Side-chain changes in a minibinder against acetyl-CoA decarbonylase/synthase subunit gamma

The target, from the bacterial acetyl-CoA decarbonylase/synthase complex subunit gamma: MLERLNIYTDPQRPMTVTQGIYEIGSPDENSPVLITTNFSLTYFIVSGEIEGSRIPSWLLIMDTEGLSVMTAWAAGKFSGDAVGMFVKKCGIEDKVKHKKIIIPGYAASISGDMEEELPGWEILIGPRDASLIPKFLKEMVK

The starting minibinder, 66 residues long: DDDDDDYVEVFFYLRDEDGRRYMIVFFFNYGGDEEEMREFIRRAMNVGRRFAEHHRLTRRVRIVIR

The two are predicted to dock like this:
Amino acid sequence: MLERLNIYTDPQRPMTVTQGIYEIGSPDENSPVLITTNFSLTYFIVSGEIEGSRIPSWLLIMDTEGLSVMTAWAAGKFSGDAVGMFVKKCGIEDKVKHKKIIIPGYAASISGDMEEELPGWEILIGPRDASLIPKFLKEMVK
Amino acid sequence: DDDDDDYVEVFFYLRDEDGRRYMIVFFFNYGGDEEEMREFIRRAMNVGRRFAEHHRLTRRVRIVIR
């Protein structure tokens, strides 16, 4: 829905939100886990779609210096090893009873390296378009 | 030509305290479904507002419906 965006940013003034674990709704130990970059517009779009789905979820925000998913991936800042290391260190394993994580569809190629970094985790390829997140989550939680 | 109808654009013209300008454009082909169009505008307004407030940007909004 809101994926066709034109924004011009200053690299010396990145538009970011703080890296970390965000609670969307009132998630519990069985709630979905998603990850994206710390570009603030991406955060507000993705969190808005999760809110609209009414499926409480954990949203992991990884610091990519404010780059969008595609740009961060192309620059090597959203790699399987970097994402995997963040997942291990951010504390999400203390909040959930499952080891499933949804990555952005544009970053599907990192899943193999990510599996190597995160033994026992299932890496789910999410949609490329954030507007499809509600449908994806509803099909996942049935 | 008529295939370009039934879309909505929400423009956020943003300015920071240093006078730098930013622009966000939200685009949606609503296919004549006016309820979907209104929901899109509501969501775009919310996203744009949260973004602007987070970064302390002033905003001017323009909505184009076709």
């Amino acid at each position: 829905m809101l994926e066709r965006l034109n924004i011009y940013t200053d690299p010396q003034r990145p538009m970011t939100v703080t890296q970390g674990i965000y609670e969307i709704g009132s998630p519990d130990e069985n709630s979905p886990v998603l990850i994206t970059t710390n570009f603030s517009l991406t955060y507000f779009i993705v969190s808005g779609e999760i809110e609209g789905s009414r499926i409480p979820s954990w949203l992991l925000i990884m610091d990519t210096e404010g780059l969008s998913v595609m740009t961060a991936w192309a620059a090597g800042k959203f790699s399987g090893d970097a994402v995997g290391m963040f997942v291990k260190k951010c504390g999400i394993e203390d909040k959930v009873k499952h080891k499933k994580i949804i990555i952005p569809g544009y970053a599907a190629s990192i899943s193999g390296d990510m599996e190597e970094e995160l033994p026992g985790w299932e890496i789910l390829i999410g949609p490329r378009d954030a507007s499809l997140i509600p449908k994806f989550l509803k099909e996942m939680v049935k | 030509d008529d295939d370009d109808d039934d879309y909505v654009e929400v423009f956020f013209y943003l300015r920071d305290e240093d006078g730098r300008r930013y622009m966000i454009v939200f685009f949606f082909n609503y296919g004549g479904d006016e309820e979907e169009m209104r929901e899109f505008i509501r969501r775009a307004m919310n996203v744009g507002r949260r973004f602007a407030e987070h970064h302390r940007l002033t905003r001017r909004v323009r909505i184009v419906i076709r």

The target site combined a helical face (S40, L41, F44 and I45, bordered by acidic E49 and E51), a loop carrying R13, M15, T16 and V17, and an N-terminal strand including L2, R4 and L5. The binder approached it mainly with its first helix and second strand. All structures and effects described here came from computation, and none was measured in an experiment.

Each design was made from, and compared with, the working design, meaning the best one up to that point. Substitutions were carried forward only where stated.

1. E17D+R20K+Y22K+F40Y was predicted to weaken binding. The partners stayed the same: binder K20 still formed a salt bridge with target D10, K22 lay against target M15, and Y40 against target M1, while loop position 17 remained out of contact. However, K20 lost the packing that arginine had made against D10. That loss, or the exchange of an aromatic ring for a flexible lysine at 22, may have contributed.

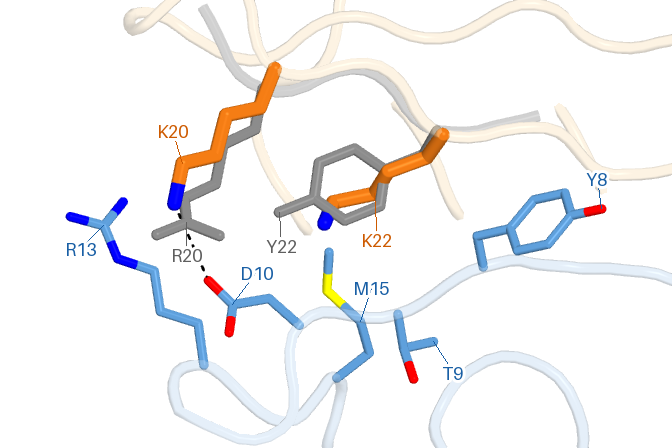
Y22K and R20K near target D10, R13 and M15, with old side chains in gray, new ones in orange and target residues in blue. Dashes in these pictures mark polar contacts in a single prediction; a bond that most other predictions lack is treated as absent in the text.

2. V25H, in the second strand, was predicted to strengthen binding. Valine had only grazed target R4, whereas histidine rested against it. An imidazole ring reaches farther and offers a flat face to an arginine, which plausibly explained the gain. V25H entered the working design.

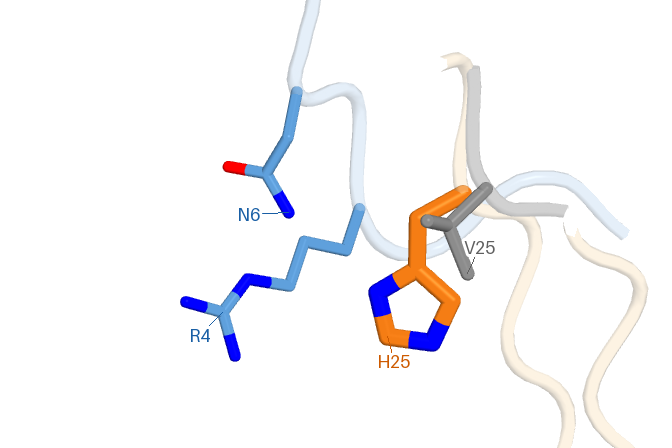
V25H beside target R4 and N6.

3. N29F left predicted binding about the same. Neither side chain at this second-strand position made a lasting contact with the target. Elsewhere, binder M23 gained packing against target Y8 and binder H25 a hydrogen bond to target N6, without a net benefit.

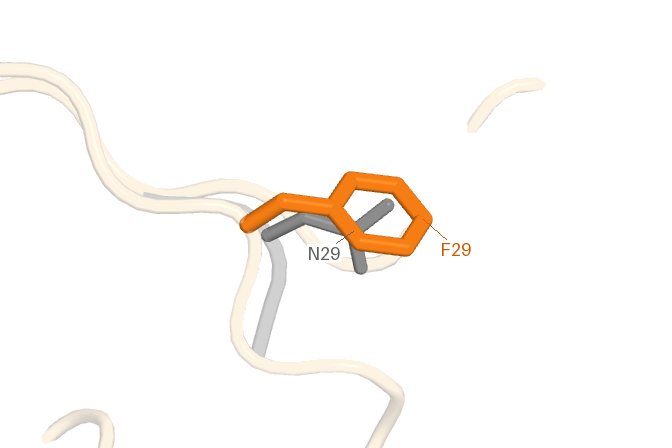
N29F, with no target residue near enough to be drawn.

4. H55W was predicted to weaken binding greatly. On the binder helix, histidine had fitted against target M15 and S40 and hydrogen-bonded to the serine. With tryptophan, the binder could no longer be placed reliably. The larger ring probably could not reproduce that close polar fit.

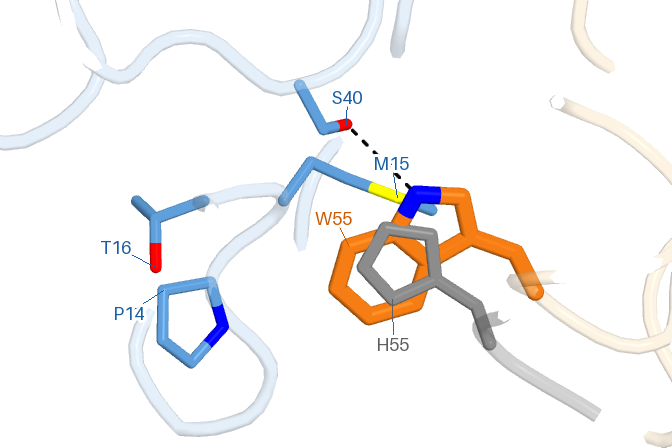
H55W among target P14, M15, T16 and S40.

5. The conservative helix substitution V47I was predicted to weaken binding. Both side chains lay against target F44 and I45, so the contacts alone did not explain the result. There may have been little room for an extra carbon where the helices met.

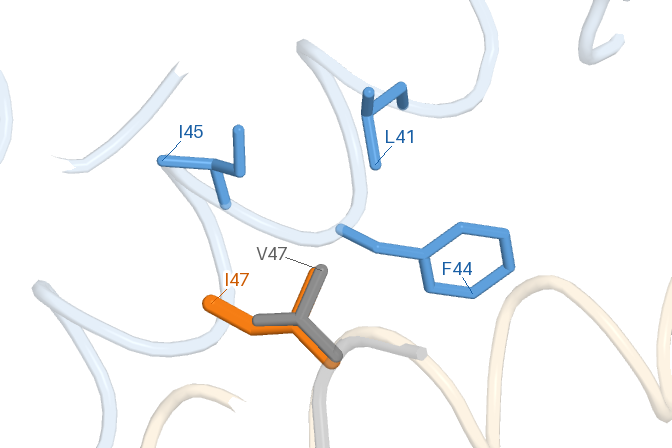
V47I facing target L41, F44 and I45.

6. For R20L+Y22R+V47A+F51Y, the prediction was much weaker binding. Binder L20 gave up the salt bridge to target D10, and A47 kept target I45 but no longer reached F44. Binder R22 and Y51 retained their partners, though with more polar side chains. The hydrogen bond from binder H54 to the target T16 backbone also disappeared. New packing elsewhere, against target M1, L2 and M15, did not compensate, and no single substitution could be blamed.

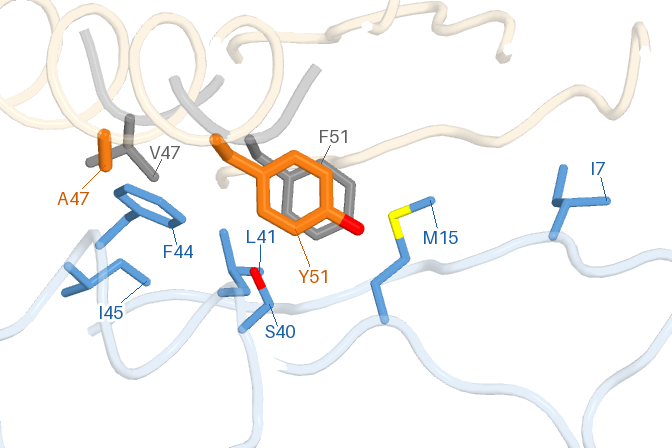
F51Y and V47A with target M15, S40, L41, F44 and I45.

7. D18E+F26E+R43N+H55Y was predicted to weaken binding severely, and no dependable binding arrangement emerged. Previously, binder D18 and R43 had formed salt bridges with target R13 and E49, respectively, and binder F26 had brushed target L2. Removing the charge at 43 and enlarging the histidine next to target S40 were both plausible causes.

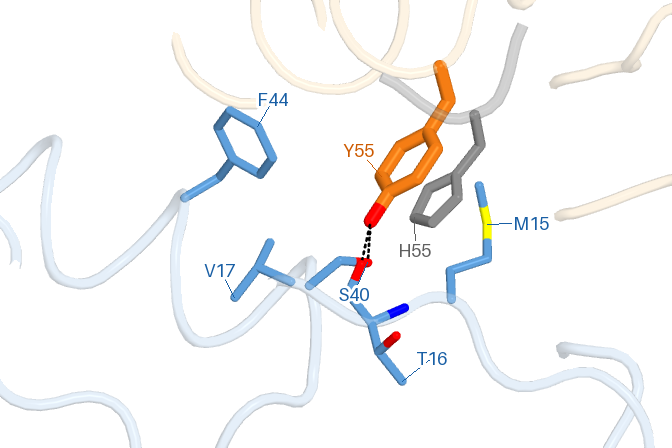
H55Y near target M15, T16, S40 and F44.

8. F28A made no appreciable difference to predicted binding. The phenylalanine had held no stable contact, and alanine merely skimmed target L2, E3 and R4. Binder M23 and H25 gained backbone hydrogen bonds with target Y8 and N6, and binder Y22 met target T9. The ring at 28 appeared dispensable.

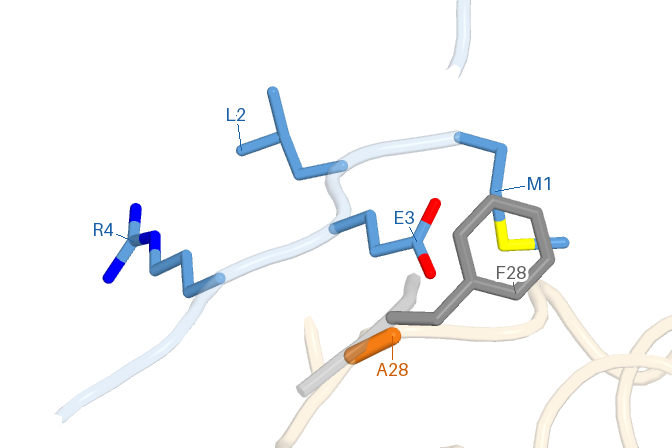
F28A alongside target M1, L2, E3 and R4.

9. A large weakening of binding was predicted for I24Y. This second-strand isoleucine had rested on target L41, and tyrosine reached both L41 and target I7. The added contact was therefore no guarantee of improvement. A bulky ring with a polar hydroxyl probably fitted this aliphatic patch poorly.

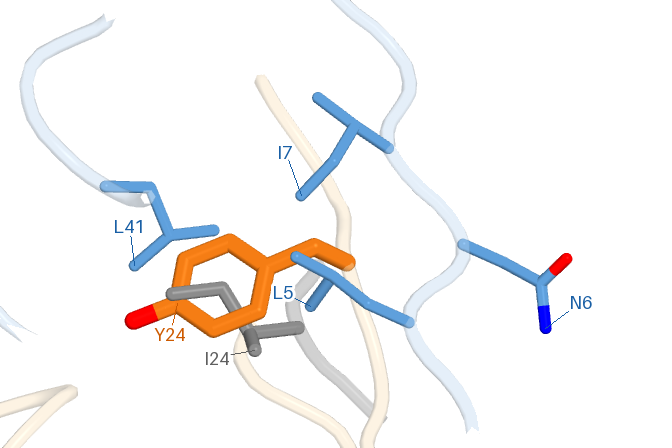
I24Y beside target L5, N6, I7 and L41.

10. F51A was predicted to weaken binding sharply. From the binder helix, phenylalanine had spanned target M15, S40, L41 and F44, while alanine reached only F44. Binder Y22 also lost its contact with target M15. The ring appeared to fill the hydrophobic centre of the interface, linking the target's loop and helix.

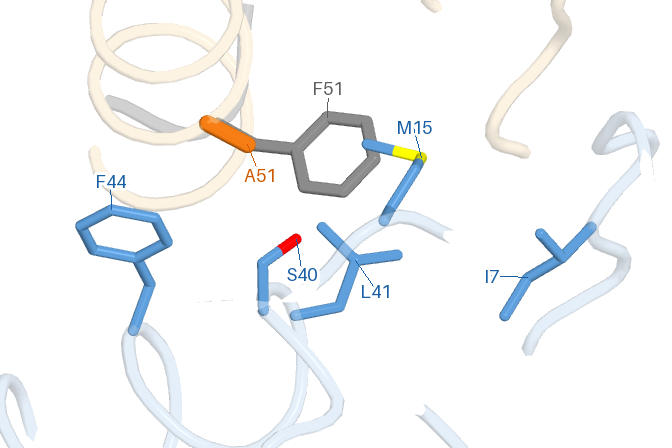
F51A among target M15, S40, L41 and F44.

11. With N29D, predicted binding was essentially unchanged. Position 29 again stayed clear of the target, consistent with its accepting an amide, an aromatic ring or an acid. Binder F40 lost its packing against target M1 at no evident cost.

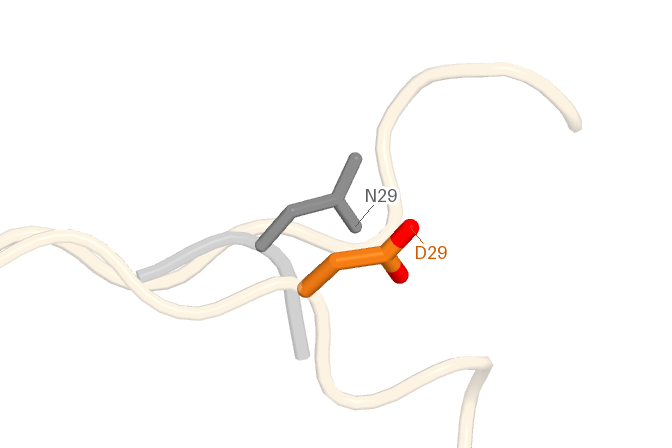
N29D, with no target residue within drawing range.

12. M23T+E39W+R50Y+H55Q was predicted to weaken binding greatly, leaving the binder's placement uncertain. Binder M23 and E39 had made little or no contact. In contrast, R50 had lain along target F44 and paired with target E51, and H55 had hydrogen-bonded to target S40. Those two helix positions were the likelier sources of the loss.

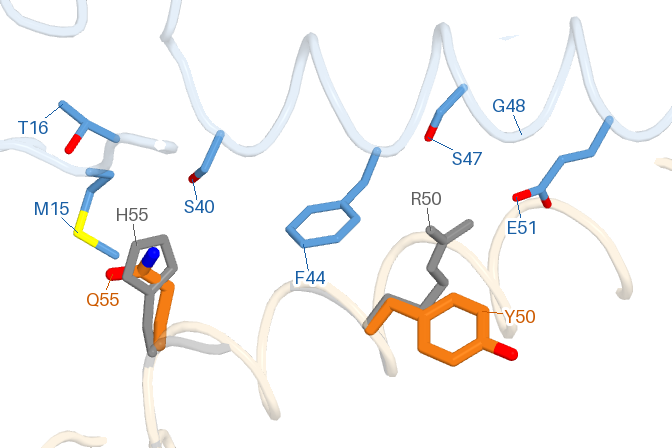
H55Q and R50Y laid onto the earlier design's pose, near target M15, S40, F44 and E51.

13. Much weaker binding was predicted for Y22S+M23L+F27Q+R43I, which yielded no trustworthy model of the complex. Binder M23 and F27 had touched the target only lightly. Serine removed the ring that had covered target M15, and isoleucine could not form a salt bridge with target E49. Either might have mattered, but their effects were not separated.

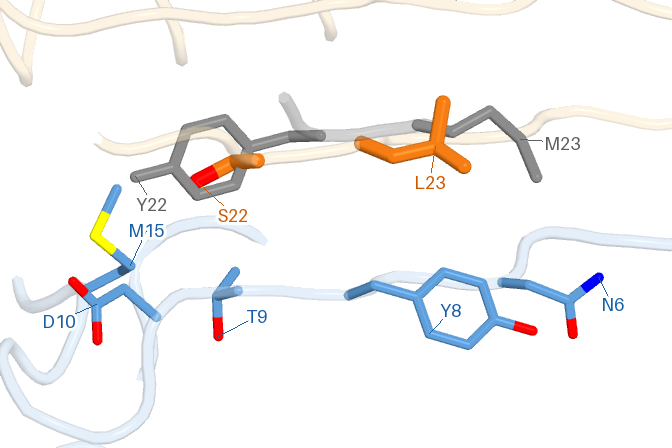
Y22S and M23L near target N6, Y8, T9 and M15.

14. E17A+F27R+F28A+E39D was predicted to strengthen binding. Binder F27 had only grazed target M1, whereas R27 made a backbone-to-backbone hydrogen bond with target R4. Binder A28 brushed target L2, and positions 17 and 39 stayed off the interface. Since F28A alone had been neutral, better strand pairing at 27 was a reasonable, though unisolated, explanation. All four substitutions joined the working design.

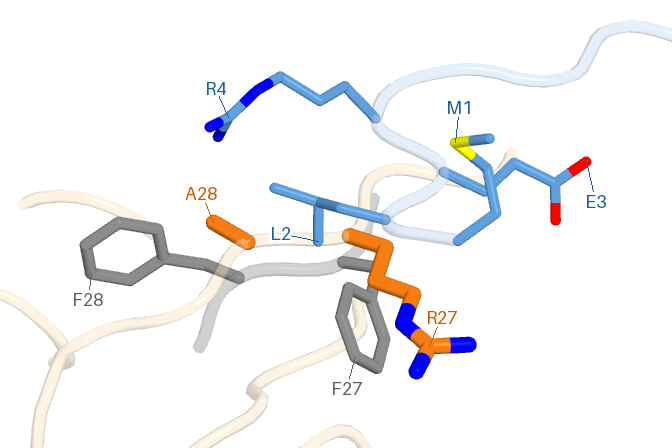
F27R and F28A beside target M1, L2, E3 and R4.

15. Y13F+E53A+L57F+R59P was predicted to strengthen binding further. Of these positions, only 57, in a binder loop, met the target. Leucine had just reached target M15, while phenylalanine settled against it. Aromatic rings pair well with methionine, which may explain the gain, although the other substitutions could have acted through the binder's fold. The whole set was carried forward.

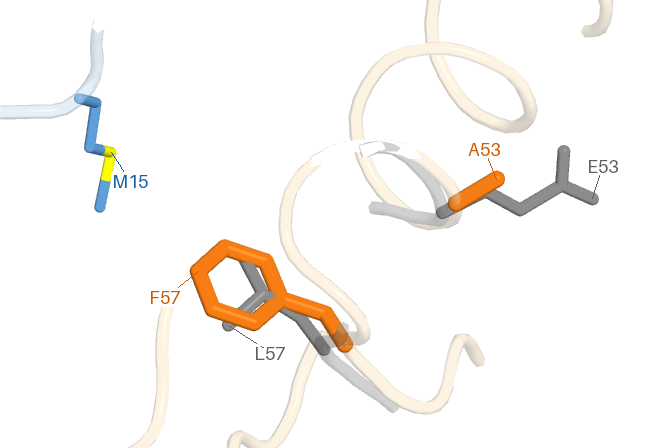
L57F and E53A, shown with target M15.

16. M23F+I24Q+R43Y+H54W was predicted to weaken binding drastically, and the binder had no well-defined position. Binder H54 had hydrogen-bonded to the target T16 backbone while nestling against target V17 and F44, a fit that tryptophan might not match. Position 23 had been marginal, but the design also made the partner of target L41 polar and removed the charge facing target E49.

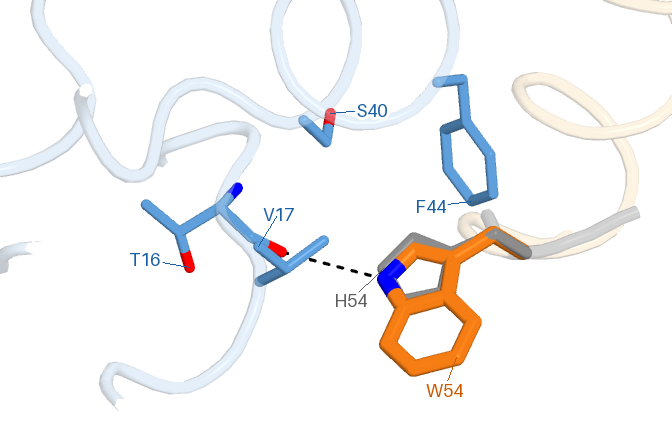
H54W among target T16, V17, S40 and F44.

17. For R43E+V47M+R50W+H55V, all on the binder helix, binding was predicted to weaken greatly. No reliable complex was obtained, so only the former contacts offered clues. Both arginines that had paired with target E49 and E51 were gone, one replaced by a like-charged acid. Position 47 grew beside target F44 and I45, and a valine side chain at 55 could not hydrogen-bond to target S40.

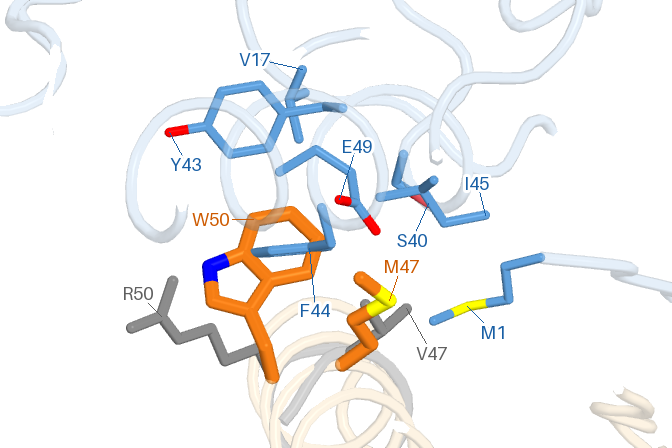
R50W and V47M superimposed on the earlier design's pose, near target Y43, F44, I45 and E49.

18. H25R+A28H+E35D+F57L was predicted to weaken binding. Binder R25 gained packing and a backbone hydrogen bond with target N6, but brought its positive charge close to target R4. Binder H28 hydrogen-bonded to the target M1 backbone, binder F26 met target L2, and position 35 stayed out of contact. Returning to leucine at 57 loosened the contact with target M15. That loss and the charge repulsion may have outweighed the additions.

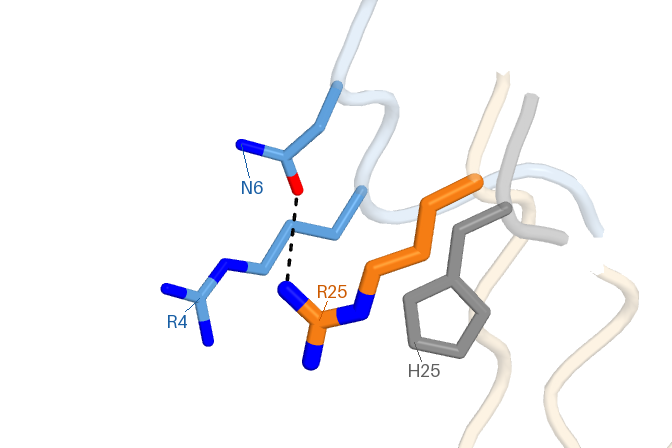
H25R next to target R4 and N6.

19. D16Y+F40L+R50Y+F51V was predicted to weaken binding by a wide margin, with no credible placement of the binder. Binder D16 and F40 had by then made little or no contact. More probably, the damage came from losing the salt bridge to target E51 and shrinking the central binder F51, in line with the effect of F51A.

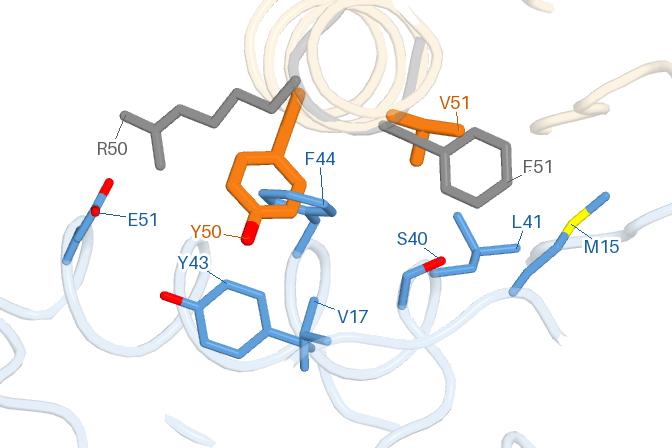
F51V and R50Y overlaid on the earlier design's pose, with target M15, L41, F44 and E51.

The best design overall was design 15, which carried Y13F+E17A+V25H+F27R+F28A+E39D+E53A+L57F+R59P. It was predicted to bind far more strongly than the starting design, and its interface was modelled with confidence.

Its sequence: DDDDDDYVEVFFFLRDADGRRYMIHFRANYGGDEEEMRDFIRRAMNVGRRFAAHHRFTPRVRIVIR

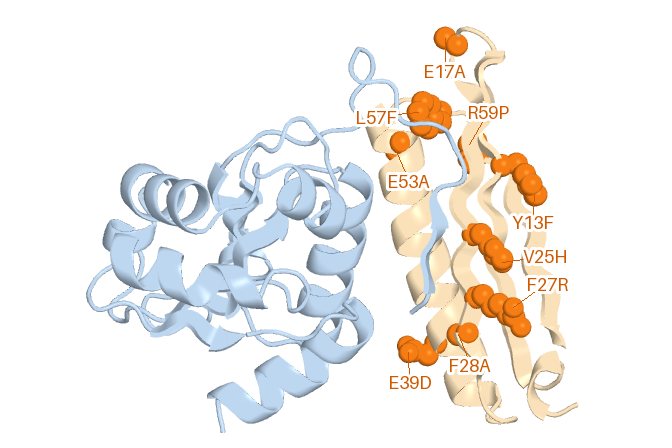
The final complex, with the target in pale blue, the binder in pale orange and side chains that differ from the start as orange spheres.

The predictions favored a closely fitted hydrophobic centre. Binder F51 spanned target M15, S40, L41 and F44, with a compact valine at 47 against target F44 and I45 and an aliphatic isoleucine at 24 against target L41. Aromatic residues at binder 22 and 57 covered target M15, although both were changed only in combinations.

Around that centre, the favored designs kept binder H55 and H54 for hydrogen bonds to target S40 and the T16 backbone, and binder R43 and R50 for salt bridges to target E49 and E51. Of these, only H55 was tested alone. Along the binder's second strand, histidine was preferred at 25 and arginine possibly at 27, though neither contact remained prominent in the final model, while positions 28 and 29 tolerated change. The predictions argued against shrinking binder 51 or adding bulk at 24, 47 or 55, and, less directly, against removing the arginines that faced the target's acidic edge.